Biochemist: The site on this HEPN domain-containing protein from Pseudomonadota is largely helical, with hydrophobic side chains interspersed among charged and polar ones. How can a minibinder cover the greasy surface without stranding those polar groups?

The target is: MADDLLAEKAVVIQRCLERIREKYDNDPAAFLVDQDRQDIAVLNILRACQACIDMGQILIRRRHLGLPKSSRDVFRLLQQAGIIEPDLGANL

The starting binder is: MESEEEKRERFRERVRERLRESGLSPDQAEEFLSNFKGLAKLVREEGILSDSIEKDLEVLFEIIR

Co-folded model of the target and the binder:
């Protein structure tokens, strides 16, 4: 029960990623000139990113990892708690 | 007249612009999405991940990087 909201966010992210690939892999050359396909891809990229942030925020609250100062802070808090690997954080 | 590379870069700029309007950078978007599998593992939802997840991520990064 407590993980149902997190599972919902994970499903949303996966569906967005699938939608992006579907619009691209069908015809990559057509994608590059088809604004409708591009619009769908852009919207799904944004939706996936927001859902990742939402997931992270839920985890931060449930595990009492602090108060994020911004969306960037969400990932930092998760890394500091050892919940995710810090491989990309060093590049920022 | 526009090459595929130029069309691809124009699309990437659209993505960057839309991300900035939402308060995000392309580096943040890549960071969050590349760690998505790890997040799904932590909530014990690996079974939800479709067999295509690796391909989906590969395609995403091809078009936004």
């Amino acid at each position: 029960m407590a993980d149902d909201l997190l599972a919902e966010k994970a499903v949303v992210i996966q569906r967005c990623l699938e939608r992006i690939r579907e619009k691209y892999d069908n015809d990559p050359a057509a994608f590059l000139v088809d604004q409708d396909r591009q619009d769908i891809a852009v919207l799904n990229i944004l939706r996936a990113c927001q859902a990742c942030i939402d997931m992270g925020q839920i985890l931060i609250r449930r595990r009492h990892l602090g108060l994020p100062k911004s969306s960037r802070d969400v990932f930092r808090l998760l890394q500091q708690a050892g919940i995710i690997e810090p491989d990309l954080g060093a590049n920022l | 007249m526009e090459s595929e590379e130029e069309k691809r870069e124009r699309f990437r700029e659209r993505v960057r612009e839309r991300l900035r309007e939402s308060g995000l950078s392309p580096d943040q978007a890549e960071e969050f999405l590349s760690n998505f599998k790890g997040l799904a593992k932590l909530v014990r939802e690996e079974g939800i991940l479709s067999d295509s997840i690796e391909k989906d991520l590969e395609v995403l990064f091809e078009i936004i990087r």

Structural biologist: It brings three helices and their connecting loops to the task. All the structures and outcomes we discuss are computed, not measured.

Biochemist: What does F11W+L24M+V59L do to the binder?

Structural biologist: It ranks far lower than the start. W11 keeps target F31 but exchanges Q38 and V42 for Y24 and L32. M24 moves from target I53 to L46 and C49, and L59 loses target Y24. The larger side chains may fit poorly, though none is tested alone.

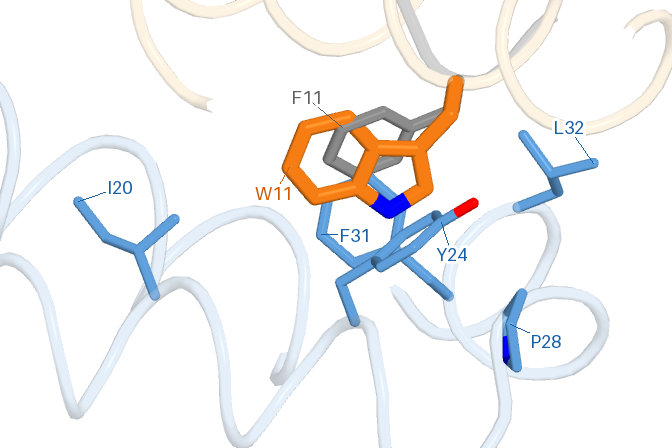
F11W near target Y24, F31 and L32, with the old binder laid onto the new pose, the old side chain gray, the new orange and target residues blue. Dashes in these pictures mark polar contacts in a single prediction; the discussion ignores those that don't recur across predictions.

Biochemist: And Q28W+L39W, again on the starting design?

Structural biologist: That is predicted to weaken binding. W28 adds target F75 to its R72 contact, but W39 trades target M55 for L78, and binder F36 loses target A10. The extra bulk may disturb the second helix's fit.

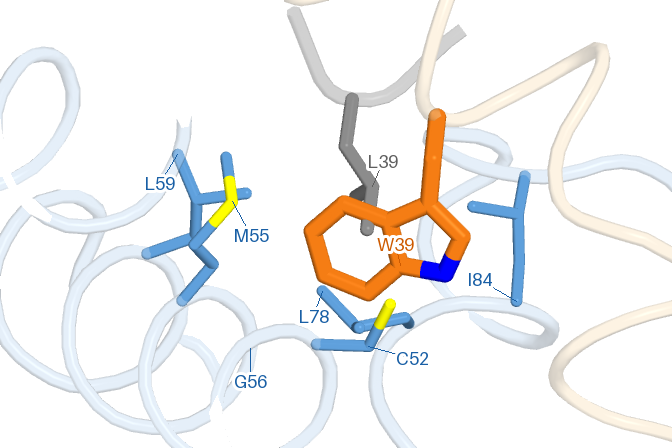
L39W among target M55, L78 and I84.

Biochemist: How does F36L+L60F+E62F fare?

Structural biologist: The modelled interface deteriorates sharply. L36 keeps target I13 but loses A10, while F60 exchanges target I20 for L17. F62 still lies against target Y24 but cannot form the glutamate's hydrogen bond. Both packing and polar losses could contribute.

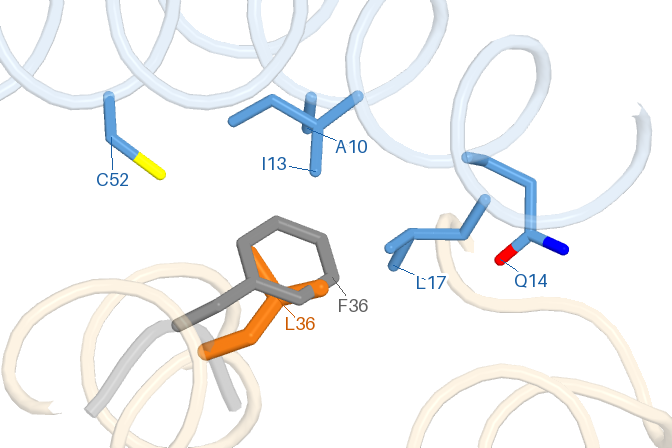
F36L beside target A10 and I13.

Biochemist: What about L33G+F36Y+I63G?

Structural biologist: It is far inferior by the score, with no reliable placement on the target. The glycines remove side chains that covered target A48, C49 and Y24, and may loosen the helices. Tyrosine adds a hydroxyl where F36 met nonpolar target A10 and I13.

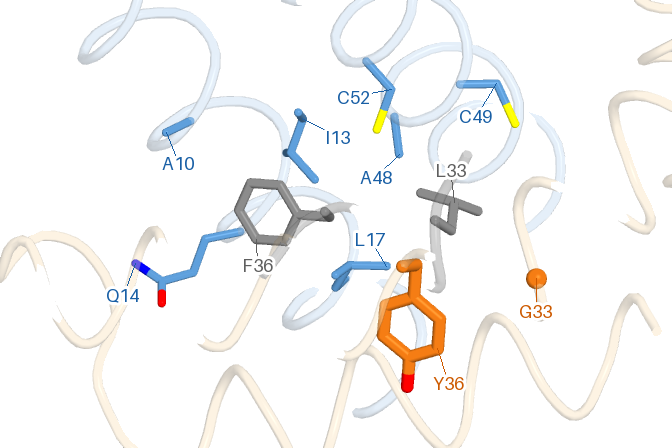
F36Y and L33G laid onto the earlier pose, near target A10, I13, A48 and C49.

Biochemist: Suppose the variant is E4K+R10M+F36L.

Structural biologist: It ranks far lower, and its binding mode is uncertain. Binder E4 lay against target L32, which R10 only grazed. F36L recurs here in a second poor variant, suggesting that the ring matters, although the altered charges could also be responsible.

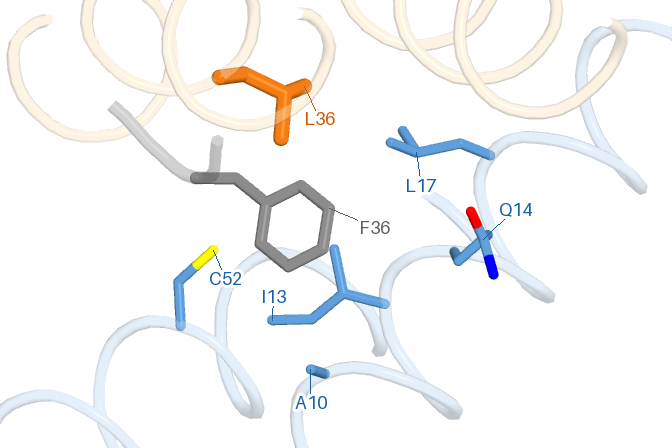
F36L laid onto the earlier pose, near target A10, I13 and L17.

Biochemist: What happens with L39Q+D56L?

Structural biologist: The pair is predicted to be very damaging, and no convincing complex emerges. Glutamine puts a polar amide where binder L39 met target M55 and I84. Replacing binder D56 removes a like charge near target E18, but also sacrifices the salt bridge to target R21.

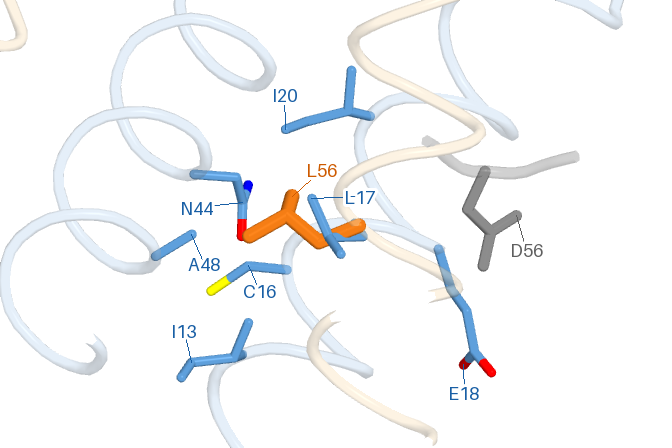
D56L laid onto the earlier pose, near target L17, E18 and I20.

Biochemist: And V15G+I64L?

Structural biologist: The result is far inferior by the score, without a dependable docking arrangement. Binder V15 rested on target I45, which I64 only brushed. Glycine seems the likelier cause, since it removes that packing and favors helices poorly.

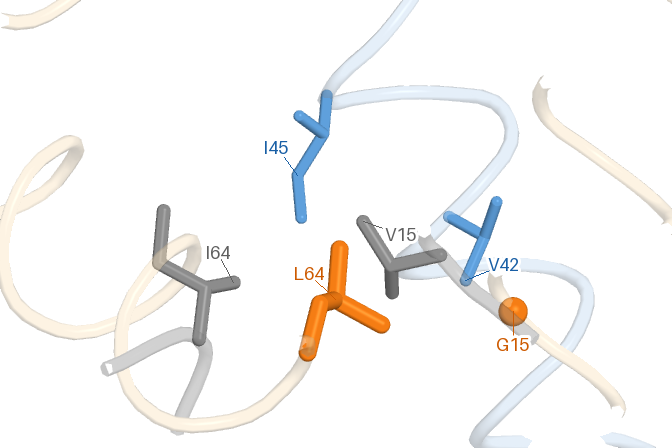
I64L and V15G near target V42 and I45.

Biochemist: Where does L42A+I63L land?

Structural biologist: It ranks higher and becomes the best design so far. L63 keeps target Y24 and adds F31, so leucine's shape may suit these rings better. A42 only skims target I83, where leucine had packed. Elsewhere, binder E31 gains a salt bridge to target R72, though some hydrophobic contacts disappear. Both substitutions carry forward, with the credit unresolved.

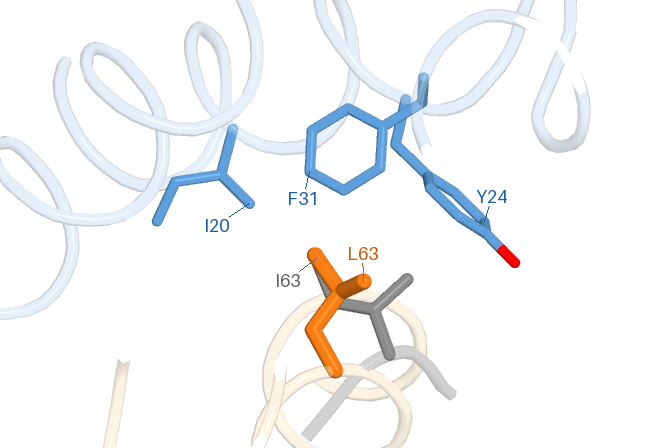
I63L beside target I20, Y24 and F31.

Biochemist: On that background, what does F11K+I48V do?

Structural biologist: It is predicted to weaken binding greatly. The binder shifts, and K11 leaves target Q38 and V42, hydrogen-bonding to the backbone of Y24. The shorter V48 loses target A10 and V11 and merely grazes D3. The new hydrogen bond apparently cannot offset the disruption.

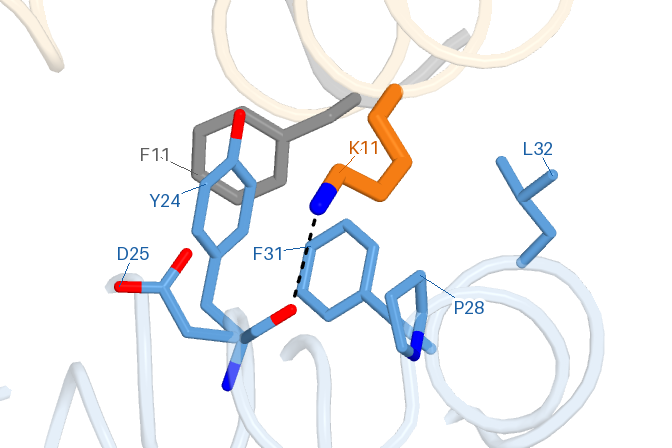
F11K near target Y24, P28, F31 and L32, with the old binder laid onto the new pose.

Biochemist: How about F11S+Q28E+I53V?

Structural biologist: The modelled interface improves. S11 gives up the ring's packing but touches target L32 and hydrogen-bonds to Q38, while binder V15 gains target Q38 and V42. E28 forms a salt bridge with target R72, and V53 settles against target Q14. Better polar pairing may explain the gain. All three substitutions join the best design so far.

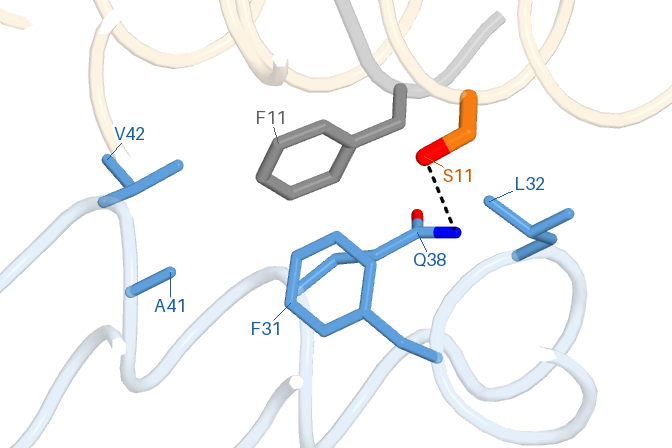
F11S among target F31, L32, Q38 and V42.

Biochemist: What follows from adding L33V+F36V?

Structural biologist: The variant ranks far lower. V33 loses target A48 and C49. Binder F36 spanned target A10, I13, Q14, L17 and C52, whereas valine reaches only C52. These side chains are probably too short, and their branching also suits helices less well.

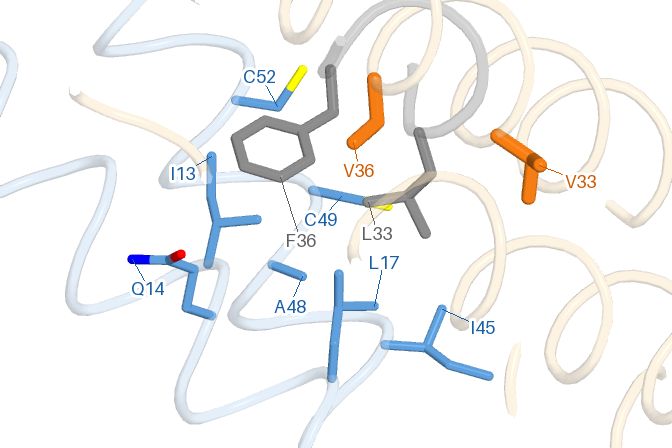
F36V and L33V near target I13, L17, A48, C49 and C52.

Biochemist: And R14M+K41F+A42I?

Structural biologist: That is predicted to be highly damaging. Binder R14 made a salt bridge with target D39 and hydrogen bonds to Q38 and the Q35 backbone. Methionine offers only packing, on target F31 and Q38. F41 finds no lasting partner and I42 makes glancing contacts, so little seems to repay the loss.

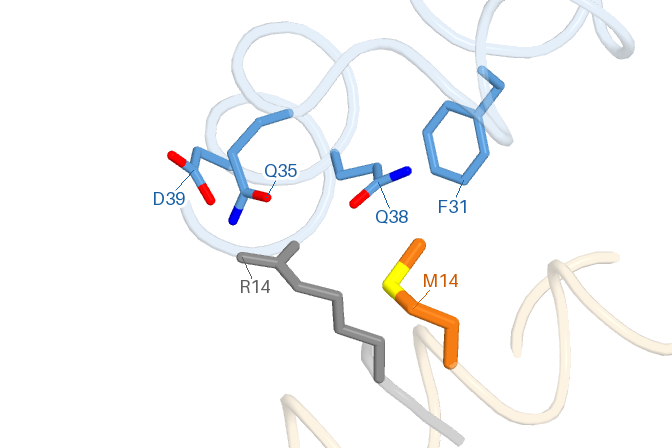
R14M near target F31, Q35, Q38 and D39.

Biochemist: Does K7W+L63M change the picture?

Structural biologist: It is inferior by the score to the best design so far. W7 keeps target L32 but swaps V33 for A29, and M63 trades target F31 for I20. Binder S11 also loses its hydrogen bond to target Q38, which may add to the cost.

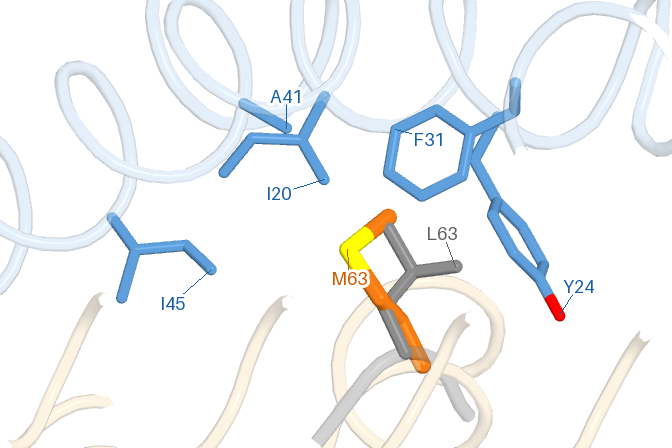
L63M beside target I20, Y24 and F31.

Biochemist: What of E4L+F32W?

Structural biologist: It ranks lower. Position 4 hardly reaches target L32 either way. W32 keeps target I53 and F75 but exchanges C49, S71 and R72 for C52, V74 and L78. Binder L39 loses target M55 and F75, suggesting that the larger ring displaces neighboring packing.

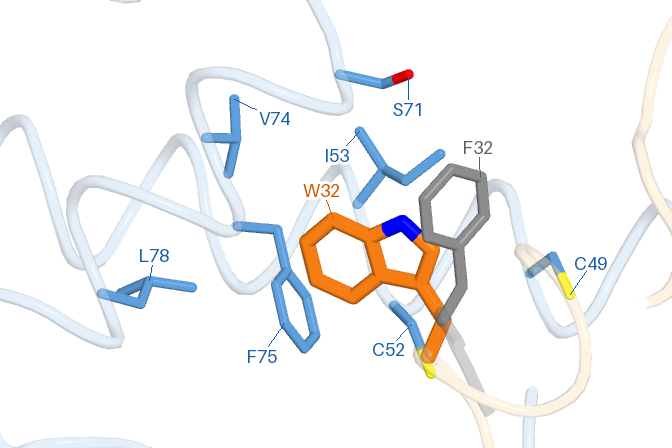
F32W among target C49, C52, I53, F75 and L78.

Biochemist: How does S25M+L63E+I64L compare?

Structural biologist: The modelled interface deteriorates badly, and the binder moves. E63 hydrogen-bonds to target Y24 but gives up leucine's packing on Y24 and F31; a carboxylate probably suits that aromatic patch poorly. M25 has no consistent contact, and L64 remains marginal at target I45.

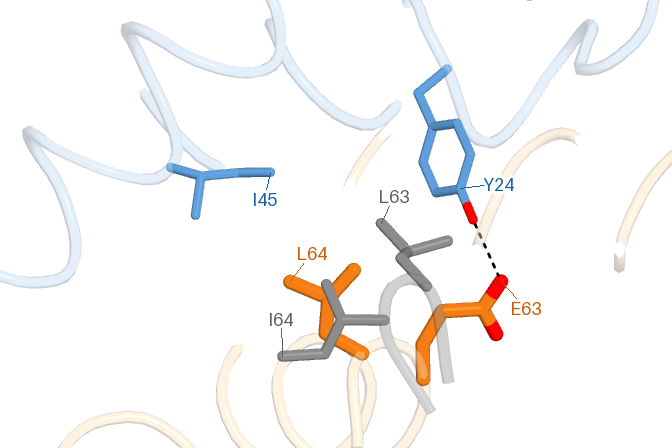
L63E and I64L near target Y24 and I45, with the old binder laid onto the new pose.

Biochemist: And L19I+E31P?

Structural biologist: It is predicted to weaken binding severely, leaving no trustworthy model of the complex. Binder L19 covered target V42, I45 and L46, which isoleucine may fit differently. Proline removes binder E31's salt bridge to target R72 and probably distorts the second helix.

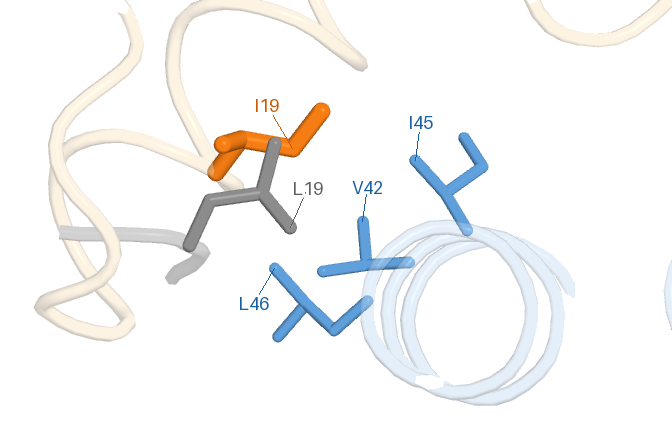
L19I beside target V42, I45 and L46.

Biochemist: Which design comes out best overall?

Structural biologist: The one carrying F11S+Q28E+L42A+I53V+I63L. It ranks far higher than the start, and its interface is predicted with confidence.

Its sequence is: MESEEEKRERSRERVRERLRESGLSPDEAEEFLSNFKGLAKAVREEGILSDSVEKDLEVLFELIR

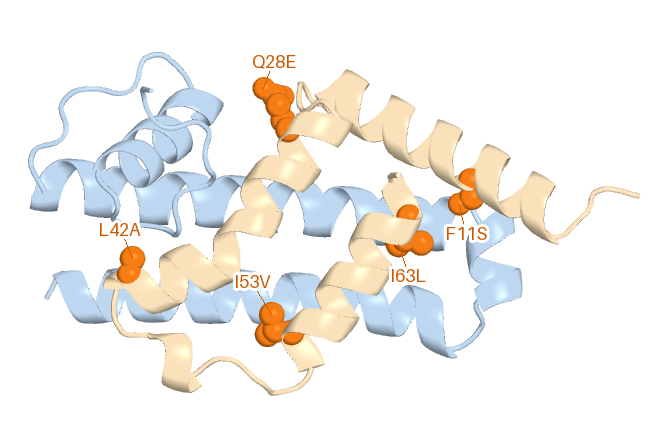
The final complex, with the target pale blue, the binder pale orange and the side chains that differ from the start as orange spheres.

Biochemist: So what does this target want from a binder?

Structural biologist: The predictions favor closely fitted hydrophobic side chains, though the substitutions came in groups, so individual preferences are inferences. Binder F32 covers target C49, I53 and F75, and F36 reaches A10, I13 and L17. Aliphatic side chains suit the rest: binder V15 and L19 near target V42, L33 on A48 and C49, L39 on M55, L60 on I20 and I45, and L63 on Y24 and F31.

Around that core, the models favor complementary polar partners: binder R14 and R18 for target D39, E28 and E31 for R72, D56 for R21, and a small S11 for Q38. They argue against shrinking the core side chains or making them polar, enlarging contacts to tryptophan, trading salt bridges for hydrophobic bulk, and placing glycine or proline within the helices.